Substitutions in a minibinder against a SpoIIAA-like protein

The target, a SpoIIAA-like protein from Lutibacter: MVSSTNKFKIYPEYNLVIELHSGTLNLTSYLNFKKKLFTHKEFKSGMNYFINLKKVNFDAPTKDIEKFADFNNQRPSFSERRKIALVTDTPSQVVSTTIYKSLLSNHNQDIEIFSTNEKALSWLITEPITQARYKEVLAEL

The starting minibinder, 63 residues long: MRSDEELFEEFQRELAREWRTGYINVRISKRKLRRFLRLIDRGELRLTRDPERYFERAWRELR

Co-folded model of the target and the binder:
Amino acid sequence: MVSSTNKFKIYPEYNLVIELHSGTLNLTSYLNFKKKLFTHKEFKSGMNYFINLKKVNFDAPTKDIEKFADFNNQRPSFSERRKIALVTDTPSQVVSTTIYKSLLSNHNQDIEIFSTNEKALSWLITEPITQARYKEVLAEL
Amino acid sequence: MRSDEELFEEFQRELAREWRTGYINVRISKRKLRRFLRLIDRGELRLTRDPERYFERAWRELR
């Protein structure tokens, strides 16, 4: 049996959620993770997402990719438009995220794939931020 | 005539070229992706775990 670790940190001042995932993504554990995130007191539906996939193993069958896309496609369309950065390190992560992105039909989101934390974070944070605070956020990625 | 394996390898090479820039925006039709997904699910194509084959230069330049 393979397992995953799924953690989040919320920065309300930057309208940002950071998700840190490792291991093989399991749809059930991922849905349980999202439930915890969406019920957290600091969470708001229009927040942008930094999703760290650099430690995720995508060598499982691709049916899980379709299920993850189906979950995202079924989210309510009344949410504020949000940015979602999928951050990758390995070829399998890049291929899997590109397939995932191409299966999405929900137009209330901008999903982009990055290979560096800095480019993803710079794309997500639009509010003014000091160098010291930016480095603190980077350290949590 | 190009096989599904050759087309999938070309797709992966294109992704590797964009990966070097830090931002990936390769387009592919949903029809072609669904075909790839079916073939991967049936074990007839494999997602690579071999970065040296397709991504060696890009990974080297980023490290």

The site centres on a largely hydrophobic target helix bearing Pro91, Ser92, Val94, Val95, Thr98 and Ile99. Flanking it are the target's Phe58 to Glu66 stretch and a strand, Glu112 to Phe114, that leads into Ser115. The starting binder, which is the first lead, cannot be placed on the target with confidence. All structures and outcomes here come from computational prediction, and none has been confirmed by experiment.

1. Q: Should W19K and T48H go into the next round of design? A: No; they are predicted to undermine binding. The binder trades a large aromatic in its first helix for a charged lysine, and a loop threonine for histidine. Neither version has a dependable pose, so contacts cannot explain the decline.

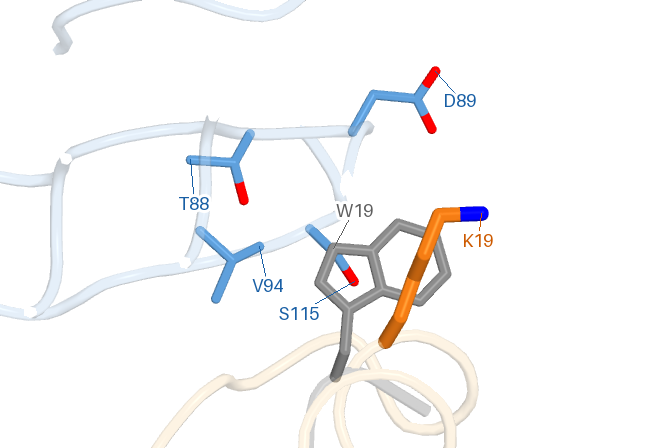
Binder substitution W19K near target Asp89, Val94 and Ser115, with the old side chain gray, the new one orange and target residues blue. Dashes in these pictures mark polar contacts in a single prediction; the text counts only contacts that most of the models share.

2. Q: Should the variant with G22K and P51S be expected to bind worse than the current lead? A: Yes, it is predicted to be worse. Its placement remains uncertain. The binder's loop Gly22 and third-helix Pro51 both have unusual backbone preferences, so replacing them may disturb its local shape.

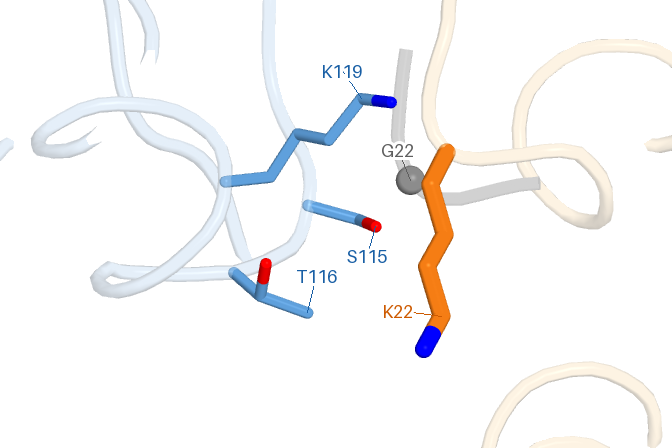
Binder substitution G22K with target Ser115, Thr116 and Lys119.

3. Q: What happens when the binder carries Q12E and Y23D? A: Predicted binding deteriorates. Both substitutions add negative charge, one in the first helix and one in the following loop, where an aromatic ring is also lost. With no reliable pose, the cause stays open.

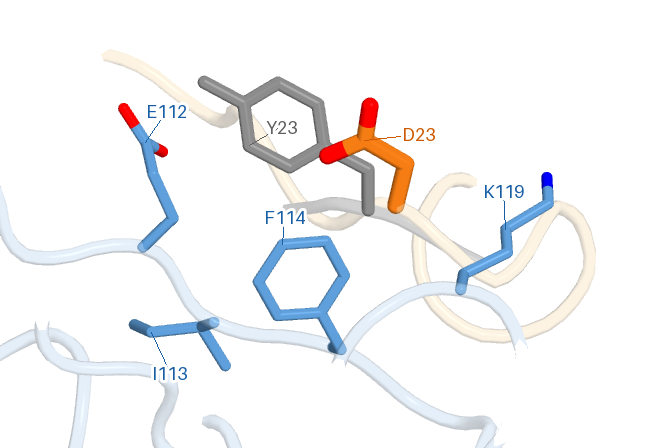
Binder substitution Y23D with target Glu112, Phe114 and Lys119.

4. Q: Is predicted binding better after L15F and T21I, or not? A: It is not; it is computed to be worse. Both put larger hydrophobic side chains on the binder's first helix, but the extra bulk does not settle it into a definite position on the target.

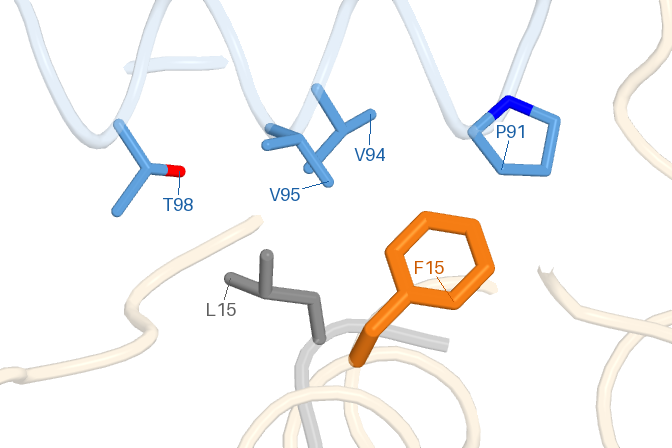
Binder substitution L15F with target Pro91, Val94, Val95 and Thr98.

5. Q: Could W19K and R49Q cost the binder some of its grip? A: Yes, the modelled grip loosens. Lysine again replaces the binder's Trp19, while a loop arginine gives way to neutral glutamine. The repeat casts suspicion on W19K, although it is never tried alone and there are no trustworthy contacts to consult.

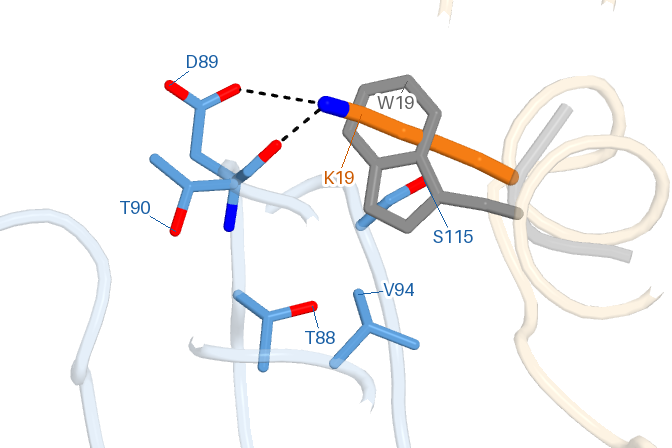
Binder substitution W19K with target Asp89, Thr90, Val94 and Ser115.

6. Q: Is the pair I24V and R49K harmful or helpful? A: Neither, by prediction. These are conservative changes to the binder's loops, one keeping a branched hydrophobic side chain and the other a positive charge. The pose is still unresolved, and the starting design remains the current lead.

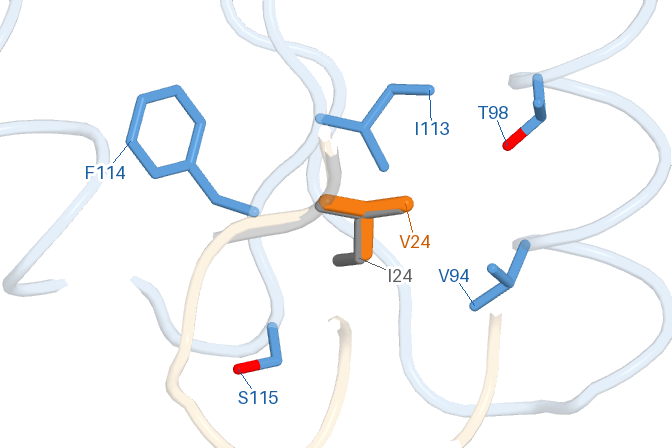
Binder substitution I24V with target Val94, Ile113 and Phe114.

7. Q: Should L15V and I28L go into the next round? A: Yes; they are predicted to boost binding, and both join the current lead. A credible pose now emerges, with binder Val15 against target Val94 and binder Leu28 against target Ile99 and Ser102. A shorter side chain at one position and different branching at the other may let the hydrophobic surfaces fit together, but their contributions cannot be separated.

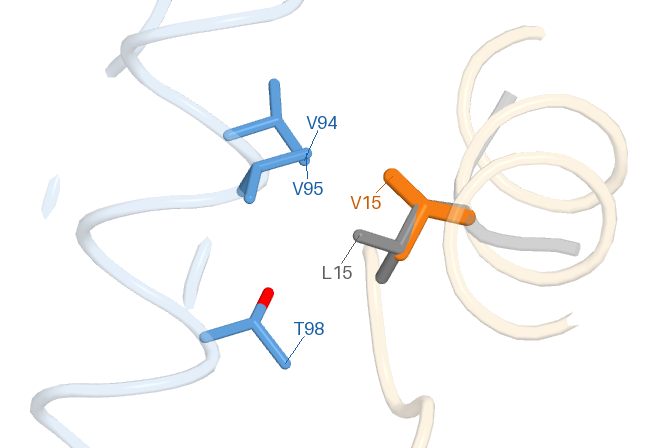
Binder substitution L15V with target Val94, Val95 and Thr98.

8. Q: Is the variant with Y23F and D41P expected to bind worse than the current lead? A: Yes, the prediction is worse, and the pose becomes uncertain. In the lead, binder Tyr23 lies against target Glu112 and Phe114 and hydrogen bonds to Glu112; phenylalanine lacks its hydroxyl. Binder Asp41 makes a backbone hydrogen bond to target Lys63 but sits near the like-charged target Glu66. Proline removes that charge, yet may distort the binder's second helix. Either substitution could be responsible.

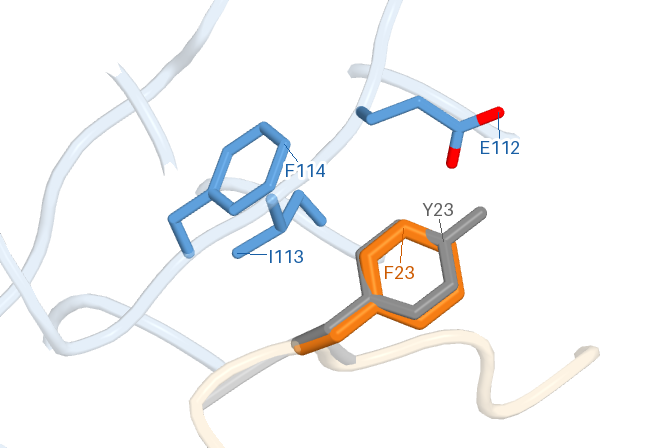
Binder substitution Y23F with target Glu112, Ile113 and Phe114.

9. Q: What happens when the binder carries F8Y and F11L? A: Modelled binding deteriorates, and no clear pose survives. Binder Phe8 and Phe11 both touch target Val95 in the lead, with Phe11 also reaching target Thr98 and Ile99. Adding a hydroxyl to one ring and removing the other may leave this mostly nonpolar patch less well covered.

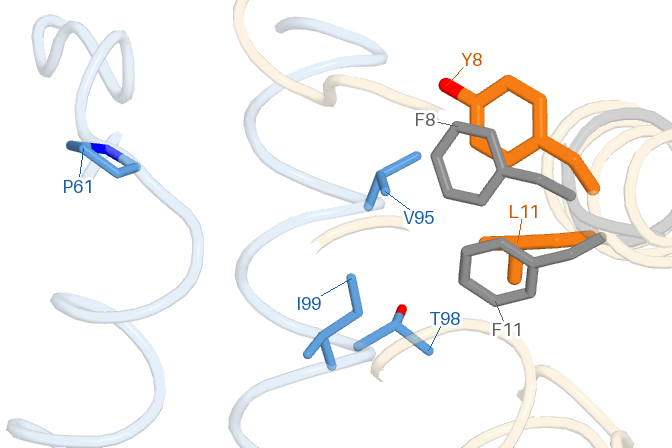
Binder substitutions F11L and F8Y with target Pro61, Val95, Thr98 and Ile99.

10. Q: Is predicted binding better after F11Y and W19N, or not? A: No, it is computed to be far worse, with no dependable placement. In the lead, binder Trp19 spans target Thr88, Asp89, Val94 and Ser115, a surface that a small, polar asparagine is unlikely to cover. Tyrosine at binder position 11 may add to the cost by bringing a hydroxyl to the target's hydrophobic helix.

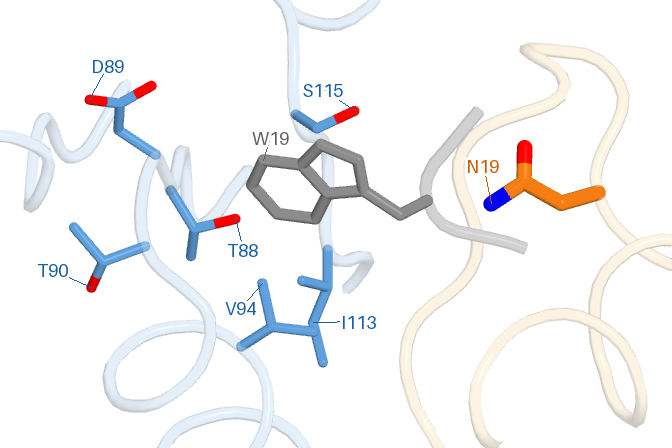
Binder substitution W19N, laid onto the earlier design's pose, with target Thr88, Asp89, Val94 and Ser115.

11. Q: Could Q12M and T48G cost the binder some of its grip? A: No, the predicted grip tightens greatly, and both enter the current lead. Binder Met12 touches target Val95 as Gln12 did, but offers a nonpolar partner. Binder Thr48 had no steady contact, whereas Gly48 forms a backbone hydrogen bond to target Asp59, perhaps because glycine lets the loop bend closer. Elsewhere, binder Trp19 gains target Thr90 and Pro91, and binder Leu28 gains target Thr98. Binder Phe11, Thr21 and Ile24 lose interactions with target Val95, Lys119 and Phe114, respectively. The credit belongs to the pair.

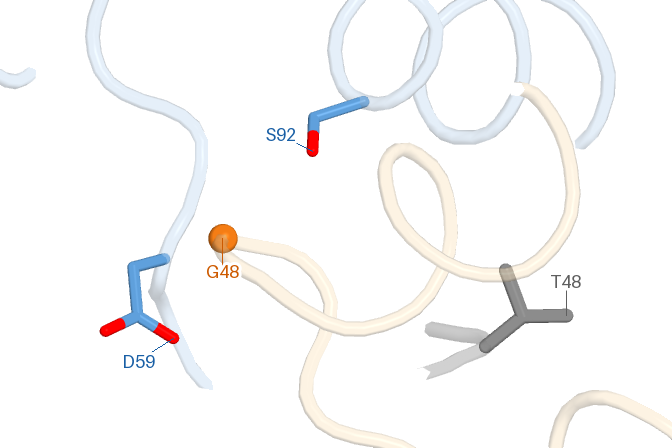
Binder substitution T48G, with the old binder laid onto the new pose, beside target Asp59 and Ser92.

12. Q: Is the pair T21V and L47V harmful or helpful? A: Harmful, by prediction. Binder Val47 keeps the backbone hydrogen bond to target Ser92 but rests on target Ser96 instead of Val95. Binder Val21 makes a backbone hydrogen bond to target Lys119, which threonine only grazed. Binder Gly48 gains a bond to target Ser92, while binder Glu52 loses its bond to that residue's backbone. These mixed changes do not clearly explain the decline.

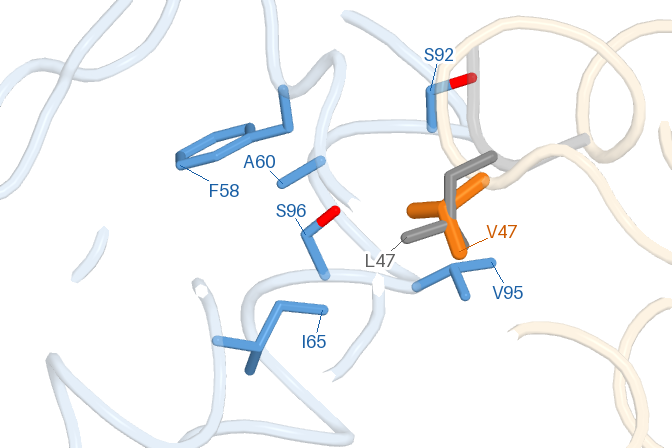
Binder substitution L47V with target Phe58, Ser92, Val95 and Ser96.

13. Q: Should N25S and L47T go into the next round? A: They are optional; predicted binding is about level, and the current lead stays. Binder Asn25 only brushes target Glu112, so serine has little to lose. Binder Thr47 gives up leucine's contact with target Val95, but keeps the backbone bond to target Ser92 and adds a hydrogen bond to the backbone of target Phe58. Binder Arg27 gains a salt bridge to target Glu112, while binder Met12 leaves target Val95. The polar gains may offset the lost packing.

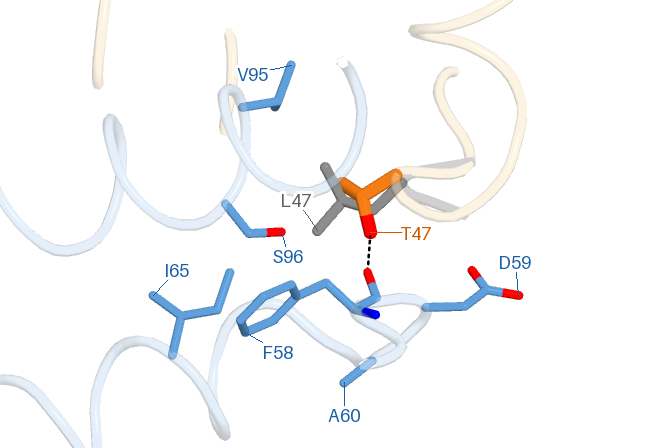
Binder substitution L47T with target Phe58, Asp59 and Val95.

14. Q: Should the variant with F11E and E52R be expected to bind worse than the current lead? A: Yes, far worse by prediction, and its pose is unreliable. In the lead, binder Phe11 touches target Thr98, while binder Glu52 nestles against target Pro91 and Ser92, hydrogen bonding to the serine's side chain and backbone. Arginine cannot accept hydrogen bonds as a carboxylate does, and Glu11 puts a charge on the binder's hydrophobic face. Both plausibly hurt.

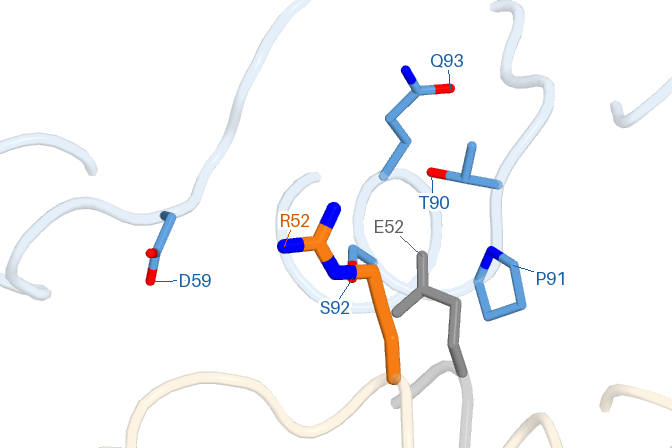
Binder substitution E52R, laid onto the earlier design's pose, with target Thr90, Pro91 and Ser92.

15. Q: What happens when the binder carries V15T and P51V? A: Predicted binding deteriorates sharply. Binder Thr15 still meets target Val94, but with a hydroxyl replacing a methyl. Binder Val51 keeps proline's contacts with target Pro91 and Val95 and loses Ser92. Binder Leu47 parts from target Ser92 and Val95, and binder Trp19 from target Pro91, although the interactions lost in trial 11 return. Polarity in a nonpolar contact, a shift in the binder's loop, or both may be to blame.

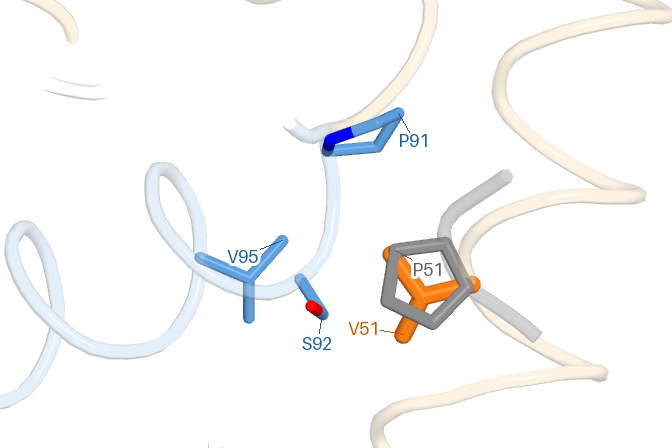
Binder substitution P51V with target Pro91, Ser92 and Val95.

16. Q: Is predicted binding better after W19T and P51E, or not? A: No, it is computed to be far worse. Binder Thr19 retains the backbone hydrogen bond to target Ser115 but none of tryptophan's broad packing. Binder Glu51 touches the same target residues as proline, now placing a charge beside target Pro91 and Val95. Binder Leu47 and Gly48 lose their links to target Ser92, Val95 and Asp59, again suggesting that Pro51 helps position that loop.

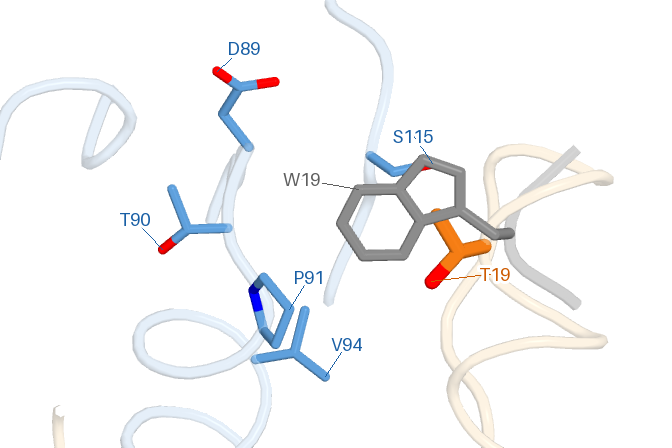
Binder substitution W19T with target Asp89, Thr90, Pro91, Val94 and Ser115.

The best design comes from trial 11. It carries Q12M, L15V, I28L and T48G, has a confidently modelled interface, and is predicted to bind far better than the start.

Its sequence: MRSDEELFEEFMREVAREWRTGYINVRLSKRKLRRFLRLIDRGELRLGRDPERYFERAWRELR

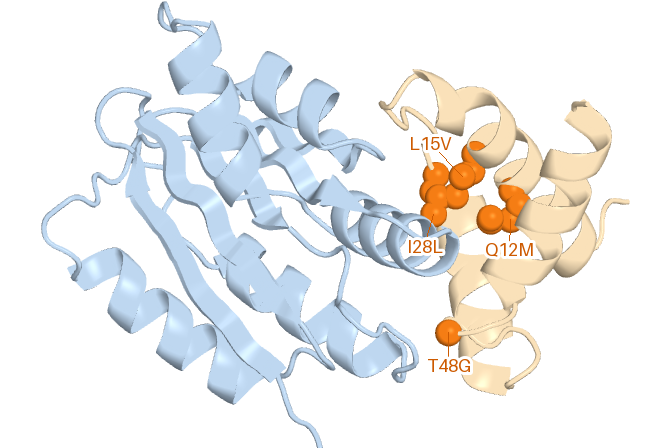
The whole final complex, with the target pale blue, the binder pale orange and the side chains that differ from the start as orange spheres.

What does this target want from a binder? Substitutions come in pairs throughout, so preferences at single positions are inferences. The predictions favor nonpolar cover for the target helix: binder Phe8 and Met12 on target Val95, a compact binder Val15 on target Val94, and binder Phe11 and Leu28 around target Thr98. They also favor a broad aromatic at binder position 19 and a hydroxyl-bearing ring at 23. Binder Gly22 and Ile24 bond backbone to backbone with target Ser115 and Ile113, while the binder's second helix meets target Thr62, Ile99 and Leu103.

Around target Asp59 and Ser92, the predictions favor a flexible glycine at binder position 48, proline at 51 and a hydrogen bond acceptor such as glutamate at 52. Binder position 47 appears to accept leucine for packing or threonine for hydrogen bonding. They argue against shrinking the binder's Trp19, adding polarity at its positions 8, 11 or 15, replacing its Pro51, reversing the charge of its Glu52, or putting proline into its second helix.